# Mutations in a minibinder against a putative pterin-4-alpha-carbinolamine dehydratase

The target is a putative pterin-4-alpha-carbinolamine dehydratase from Micrococcales, possibly a single domain of the protein. Its binding site comprises a helical face, an adjacent β-strand and the flanking loops.

Target sequence: MEPLEIERVEQAVAGTGWEVVDGQLVIRYATGSFVAGVRLVELVAGAAEAANHHPDVTLTYPWVELRLLTHEVDALTSADVDLALELAEVVREHGVEVAS

Starting binder, 93 residues: NPAAEARRPAISLYLEGDYAVIEISVGDESVSKPLPLEDKNYEIRLSLSPGRAAIYVADDDGDELRLFLDSEEDNVEEQLADMRRRMDEFASR

Co-folded model of the target and the binder:
Amino acid sequence: MEPLEIERVEQAVAGTGWEVVDGQLVIRYATGSFVAGVRLVELVAGAAEAANHHPDVTLTYPWVELRLLTHEVDALTSADVDLALELAEVVREHGVEVAS
Amino acid sequence: NPAAEARRPAISLYLEGDYAVIEISVGDESVSKPLPLEDKNYEIRLSLSPGRAAIYVADDDGDELRLFLDSEEDNVEEQLADMRRRMDEFASR
Repeated sequence: MEPLEIERVEQAVAGTGWEVVDGQLVIRYATGSFVAGVRLVELVAGAAEAANHHPDVTLTYPWVELRLLTHEVDALTSADVDLALELAEVVREHGVEVAS
Repeated sequence: NPAAEARRPAISLYLEGDYAVIEISVGDESVSKPLPLEDKNYEIRLSLSPGRAAIYVADDDGDELRLFLDSEEDNVEEQLADMRRRMDEFASR
């Protein structure tokens, strides 16, 4: 996988709530409770397995944070962008709001 | 690489009754820790890559659980046993 330019990644995920922070794609979802967070992680895990690519997950009340990076090249690649877009669609379909 | 695929670690987090259960597995081997939800909150960090898995749990009493699995090493059974011990020690009073 070839590393992508940061500006290209930012343009590709514009409007989804994903942002590039310290060379990683990052999003935080306002889940409101720990139980809701666990359910969101289960949903995320399903998409990650289907893509054979996995975000780092931080789960607490009241939010879940996801971080994407292609560890093999220590950079953002199309695998990260593709999964970020898939997750944005799947999570939105389940009514979970992006946190501030 | 079929051998690498067979040794790929997995992490599961799911709800069961009044618990959130964290499970880490490699092949047919697994260890799990039920986390009681009544009157407790946690911060959980999960990281998974093809040959590695990491779990961090902190509860609101200040106890921490740190687990790391490297499935490319020859001692996976020993790593799972150590994780089991750490899980048993976490928040045990």

All structures and outcomes here are computed, and none rests on a binding measurement.

Initially, the binder's fourth strand pairs with the target strand, hydrogen bonding from the backbones of Ile44 and Leu46 to target Leu59 and Val57. Its first strand lays Leu13 and Leu15 against the target helix. Each step mutates the incumbent, the best design so far, and is compared with it.

## Step 1: p.Met83Ile

Binder Met83, in the second helix, makes no lasting target contact. Relative to the incumbent, the mutant is predicted to bind about the same and is not retained. Isoleucine also stays clear of the target. A salt bridge appears between binder Arg8 and target Glu49, without evident benefit.

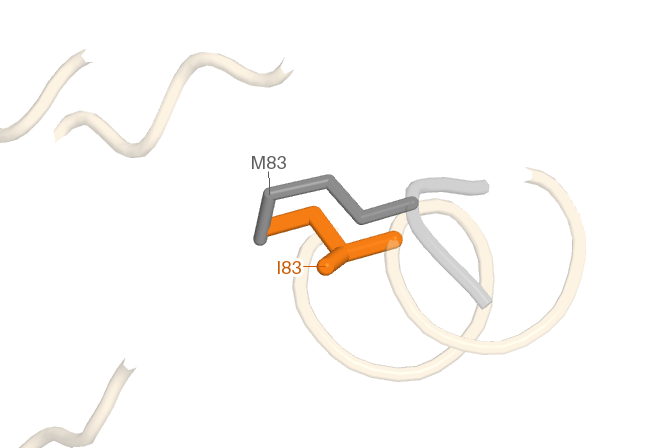
Close-up of p.Met83Ile, with the old side chain gray and the new one orange; target residues, blue in these views, are too distant to appear here. Each close-up shows one of several predicted models, with close polar atoms joined by dashes; the description keeps to bonds found in a majority of the models.

## Step 2: p.Leu15Val + p.Leu46Tyr

Binder Leu15 touches target Val35, Val38 and Arg39, while Leu46 contributes its backbone bond. Predicted affinity improves, and this design becomes the incumbent. Val15 reaches only Val38, but Tyr46 keeps the backbone bond and adds packing against target Val41 and Val57. The ring may bridge the target's helix and strand, although neither mutation is tested alone.

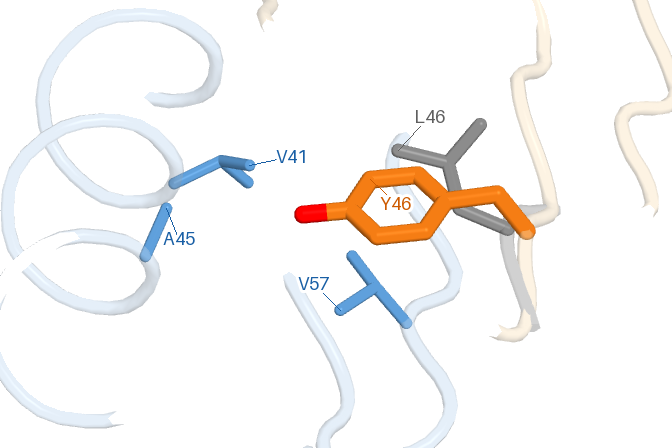
p.Leu46Tyr beside target Val41, Ala45 and Val57.

## Step 3: p.Leu13Val + p.Tyr46Phe

Binder Leu13 contacts target Val38 and Val41, and Tyr46 shares the latter. On this prediction, the pair would make binding much weaker, so it is discarded. Val13 retains only Val38, and Phe46 lies against target Val57 and Leu59. Both let go of Val41, which may leave the helix poorly covered.

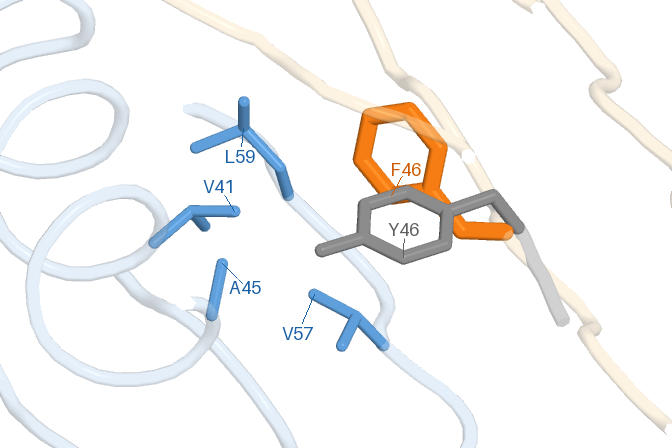
p.Tyr46Phe with target Val41, Ala45, Val57 and Leu59.

## Step 4: p.Ala20Val + p.Arg45Phe + p.Tyr46Trp

Binder Ala20, in the second strand, grazes target Phe34 and Val38; Arg45 rests on Thr58, and Tyr46 on Val41 and Val57. The modelled mutant looks like a large step backward and is dropped. Val20 meets Phe34, Phe45 shifts to target Asp56, and Trp46 keeps tyrosine's partners, but binder Leu13 loses Val41. Three bulkier groups may crowd the interface.

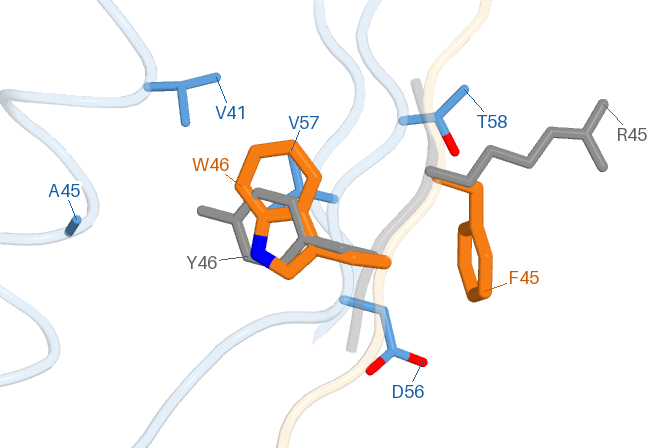
p.Arg45Phe and p.Tyr46Trp with target Val41, Asp56, Val57 and Thr58.

## Step 5: p.Leu13Ile

Binder Leu13 spans target Val38 and Val41. Mutant and incumbent are predicted to be roughly equivalent, so leucine stays. Ile13 holds only Val38, while binder Glu43 picks up target Thr60. Preserving hydrophobic volume plausibly limits the cost of the altered branching.

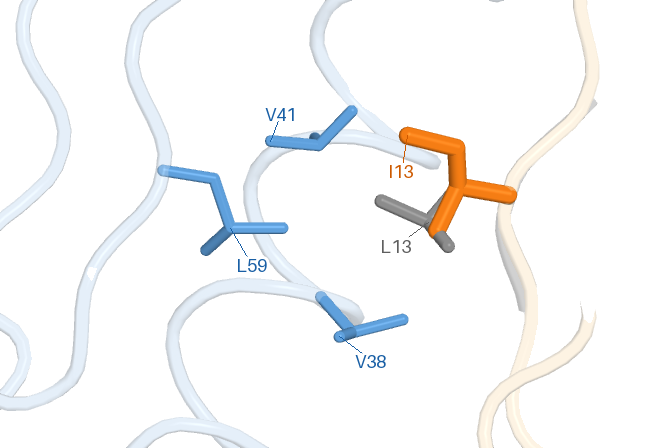
p.Leu13Ile with target Val38, Val41 and Leu59.

## Step 6: p.Leu48Lys

Binder Leu48, on the pairing strand, lies against target His54. In computed binding, the variant is essentially unchanged and is not adopted. Lys48 maintains the contact, suggesting that its aliphatic stem can stand in for leucine.

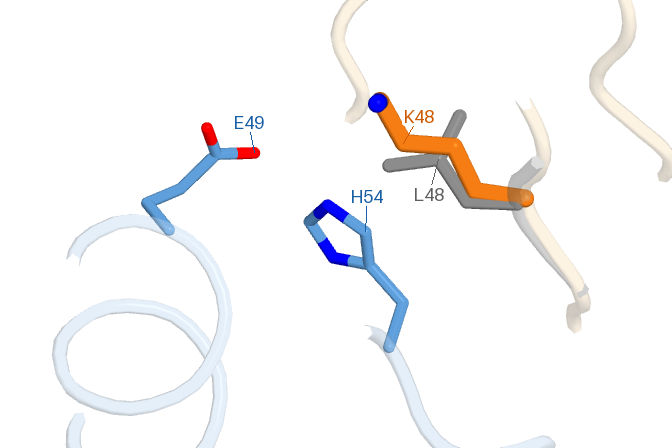
p.Leu48Lys near target Glu49 and His54.

## Step 7: p.Arg8Ile

Binder Arg8, in a loop, hydrogen bonds to target Asn52. Against the incumbent, the mutant is expected to bind far worse and is rejected. Isoleucine has no side-chain donor and makes no stable contact. New packing of binder Tyr14 against target Glu42 apparently cannot replace this polar anchor.

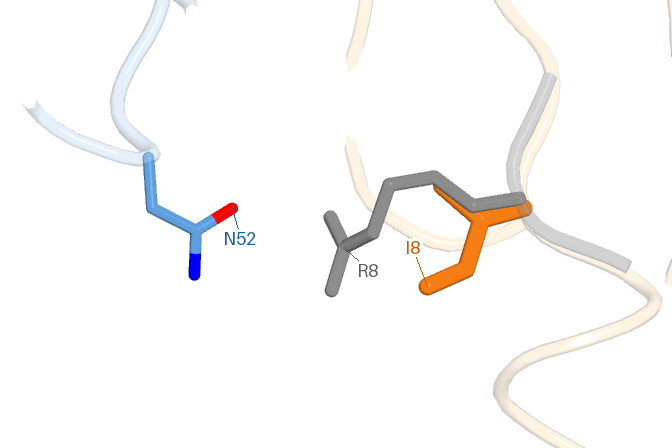
p.Arg8Ile near target Asn52.

## Step 8: p.Ile44Phe

Binder Ile44 touches target Phe34 and Leu59, bonding to the latter's backbone. Predicted affinity falls sharply, and isoleucine is kept. Phe44 preserves both interactions with Leu59 but loses Phe34. A flat, rigid ring probably fits between the two less well than a branched chain.

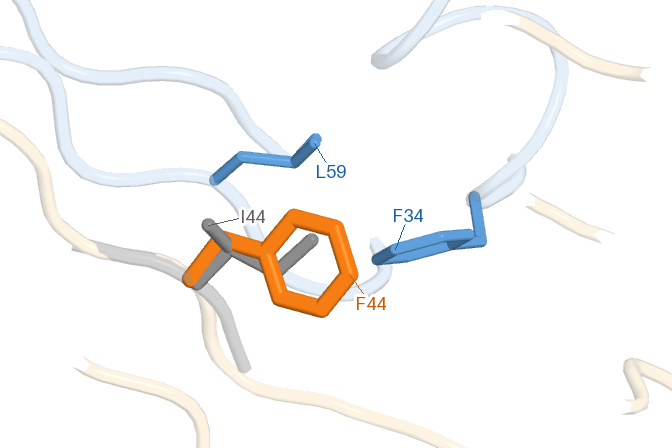
p.Ile44Phe with target Phe34 and Leu59.

## Step 9: p.Glu43Arg + p.Leu48Pro

Binder Glu43 only brushes target Thr58 and Leu59, while Leu48 contacts His54. On this prediction, the pair would weaken binding greatly and is set aside. Arg43 gains target Thr58 and Trp63, but Pro48 hardly reaches His54, and binder Leu13 and Arg45 each lose a contact. Proline, lacking an amide hydrogen, may distort the strand, though arginine could also contribute.

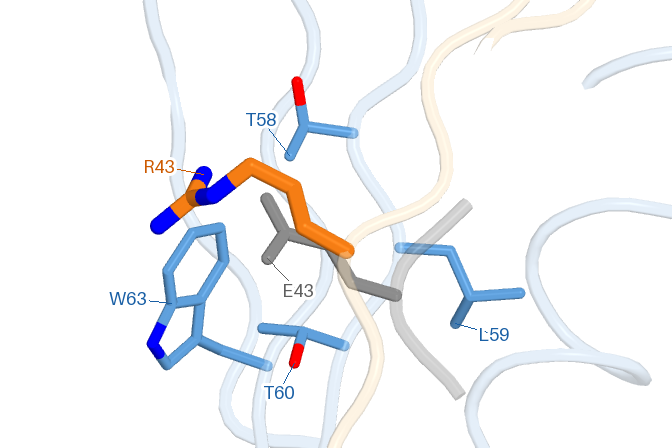
p.Glu43Arg with target Thr58, Leu59, Thr60 and Trp63.

## Step 10: p.Glu43Val + p.Tyr46Ile

Binder Glu43 skims the target strand, and Tyr46 covers target Val41 and Val57. The mutant looks like a major setback in the model and is not kept. Val43 remains marginal, and Ile46 retains only the backbone bond. Isoleucine may be too short to replace the ring's packing.

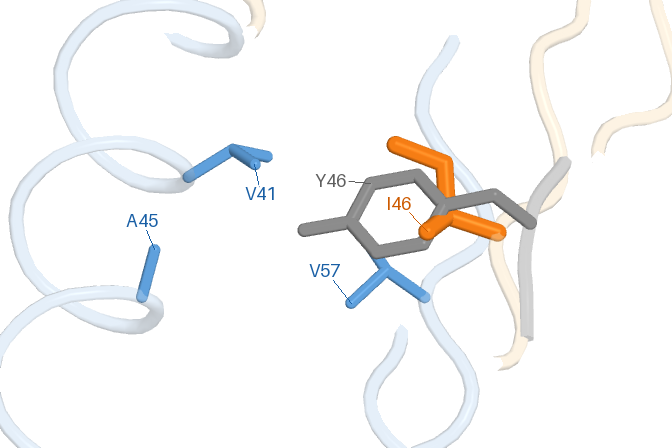
p.Tyr46Ile with target Val41, Ala45 and Val57.

## Step 11: p.Glu43Arg + p.Ile44Val + p.Tyr46His

Binder Glu43 is peripheral, whereas Ile44 engages target Phe34 and Leu59, and Tyr46 engages Val41 and Val57. The comparison predicts much worse binding, so the incumbent stands. Arg43 makes only glancing contacts, Val44 keeps isoleucine's partners, and His46 loses Val41. Two smaller side chains may leave the interface underfilled.

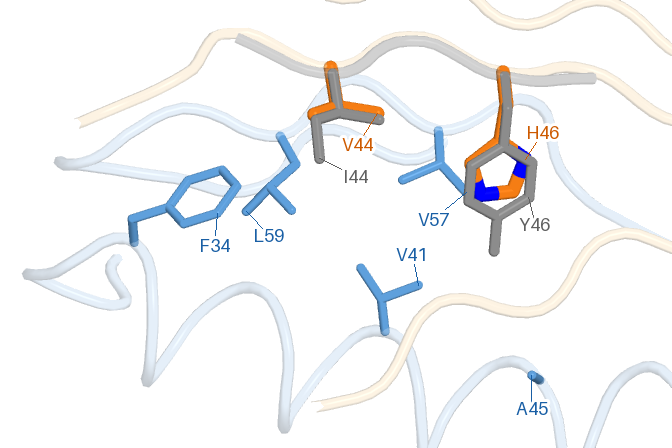
p.Ile44Val and p.Tyr46His with target Phe34, Val41, Val57 and Leu59.

## Step 12: p.Glu43Gln + p.Tyr46Asn

Binder Glu43 again starts with little contact, and Tyr46 with both target valines. The variant's expected binding is severely impaired, and it is discarded. Gln43 reaches target Thr60, while Asn46 keeps Val57 but not Val41. A short polar amide probably suits this nonpolar patch poorly.

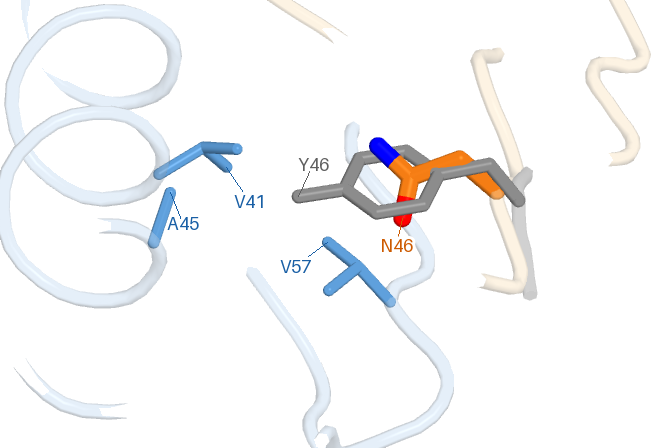
p.Tyr46Asn with target Val41, Ala45 and Val57.

## Step 13: p.Val15Leu + p.Tyr19Asn + p.Tyr46Lys

Binder Val15 touches target Val38, Tyr19 in the second strand has no persistent partner, and Tyr46 spans Val41 and Val57. The mutant is predicted to bind better than the incumbent and replaces it. Leu15 recovers target Val35 and Arg39, Asn19 stays off the interface, and Lys46 preserves tyrosine's contacts. Binder Ser47 also regains a hydrogen bond to target Asp56. Fuller helix coverage and lysine's long stem may both help, but their shares cannot be separated.

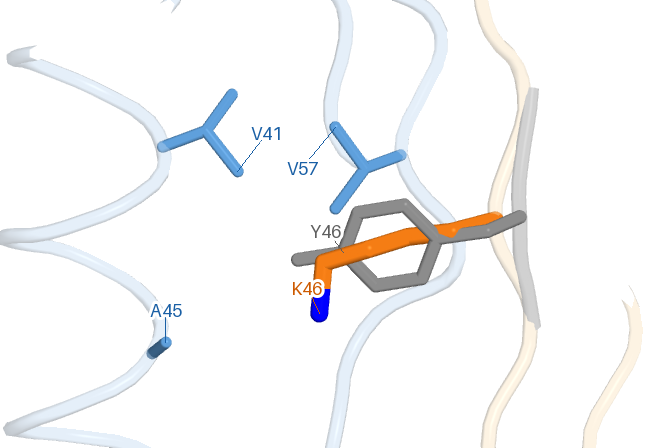
p.Tyr46Lys with target Val41, Ala45 and Val57.

## Step 14: p.Leu13Ile

Binder Leu13 still contacts target Val38 and Val41. Predicted affinity rises, giving a new incumbent. Ile13 now holds Val41 rather than Val38, and Lys46 no longer reaches Val41. Contacts alone do not explain the gain, but the contrast with step 5 suggests that this mutation depends on the surrounding sequence.

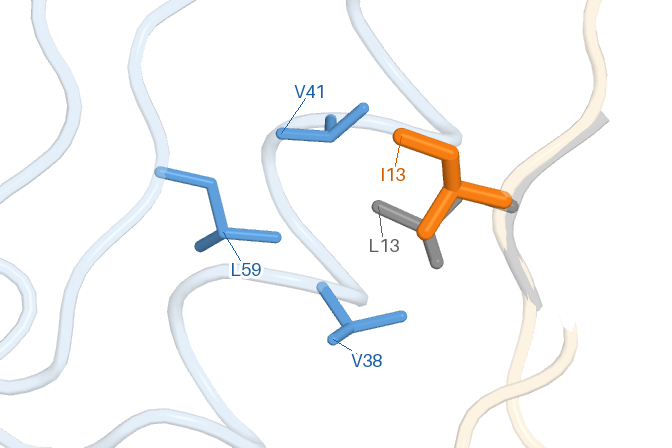
p.Leu13Ile with target Val38, Val41 and Leu59.

## Step 15: p.Glu43Leu

Binder Glu43 now rests against target Thr58. On this prediction, leucine would make little difference to binding, so glutamate remains. Leu43 adds target Thr60, but extra nonpolar contact seems to be worth little here.

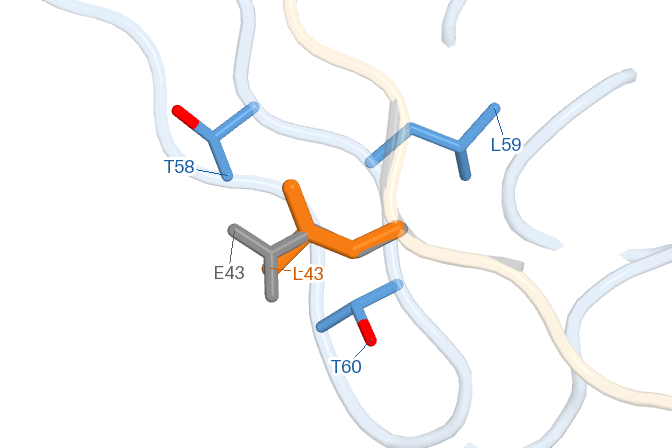
p.Glu43Leu with target Thr58, Leu59 and Thr60.

## Step 16: p.Tyr42His + p.Lys46Glu

Binder Tyr42 contacts target Phe34, and Lys46 packs and backbone-bonds with Val57. The computed mutant looks like a substantial regression and is rejected. Both new residues keep these partners, so contacts offer no explanation. Glutamate may be repelled by this acidic target, or histidine may cover Phe34 less effectively.

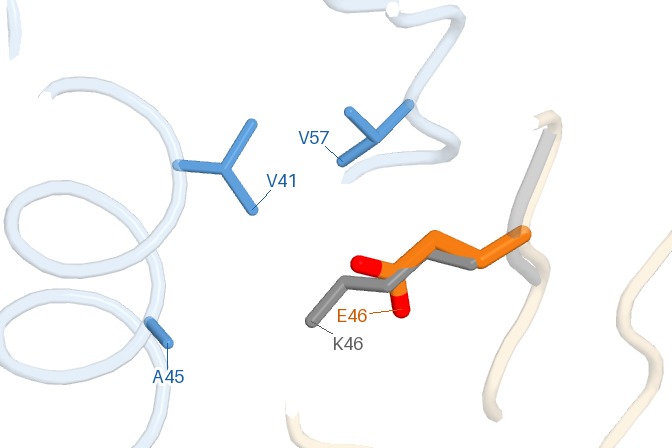
p.Lys46Glu with target Val41, Ala45 and Val57.

## Step 17: p.Lys46Trp + p.Leu48Asn

Binder Lys46 lies against target Val57, and Leu48 against His54. The mutant is predicted to bind far worse than the incumbent and is dropped. Trp46 touches target Val41, Val57 and Leu59, but Asn48 nearly loses His54. Binder Ile13 also loses Val41, and Ser47 its bond to Asp56. As in step 4, tryptophan may displace its neighbour from the helix.

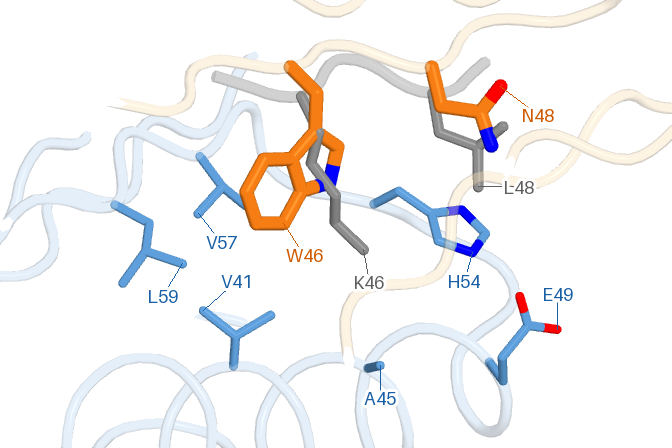
p.Lys46Trp and p.Leu48Asn with target Val41, His54, Val57 and Leu59.

## Step 18: p.Asn41Gly + p.Lys46Leu

Binder Asn41, in the loop before the pairing strand, touches target Tyr61, while Lys46 engages Val57. Modelled binding is heavily impaired, and the incumbent stays. Leu46 keeps the Val57 interactions, but Gly41 loses Tyr61. A looser loop, the lost positive charge, or both may be responsible.

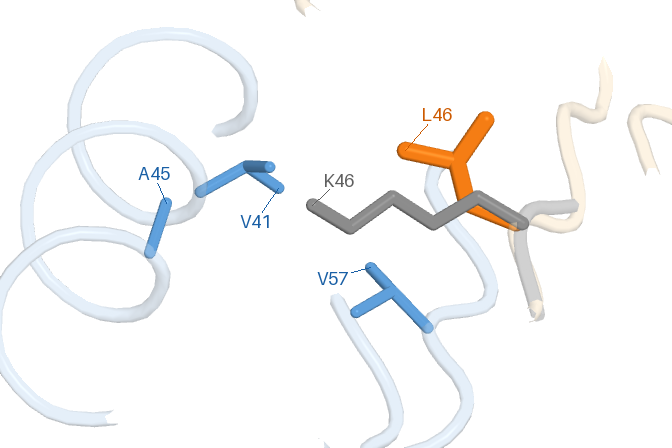
p.Lys46Leu with target Val41, Ala45 and Val57.

## The resulting design

The best design is that of step 14, which differs from the start by p.Leu13Ile + p.Tyr19Asn + p.Leu46Lys. It is predicted to bind far better than the starting binder, with a confidently modelled interface.

Final sequence: NPAAEARRPAISIYLEGDNAVIEISVGDESVSKPLPLEDKNYEIRKSLSPGRAAIYVADDDGDELRLFLDSEEDNVEEQLADMRRRMDEFASR

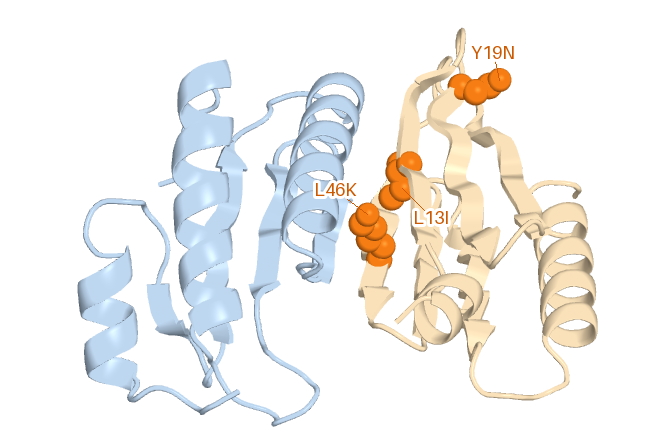
The final complex, with the target pale blue, the binder pale orange and side chains that differ from the start as orange spheres.

## What the predictions favor

The predictions favor a binder strand paired with target Val57 and Leu59, backed by branched hydrophobic side chains. Binder Ile44 sits between target Phe34 and Leu59, while Ile13 and Leu15 cover the helix at Val35, Val38, Arg39 and Val41. At the edge, binder position 8 favors arginine, a long donor able to reach target Asn52. Binder Asn41 and Tyr42, against target Tyr61 and Phe34, are prudent to keep, although neither is tested alone.

Binder position 46 appears to suit a long side chain with a nonpolar body and a polar tip, lysine or tyrosine. Every other replacement there occurs in a much poorer design, though always alongside other mutations. Position 48 accepts leucine or lysine against target His54, and position 43 accepts glutamate or leucine.

The clearest changes to avoid are isoleucine at binder position 8 and phenylalanine at 44. Combined mutations also argue against valine at 13, proline or asparagine at 48, and tryptophan, acidic or short side chains at 46. Additional contacts do not by themselves bring stronger predicted binding.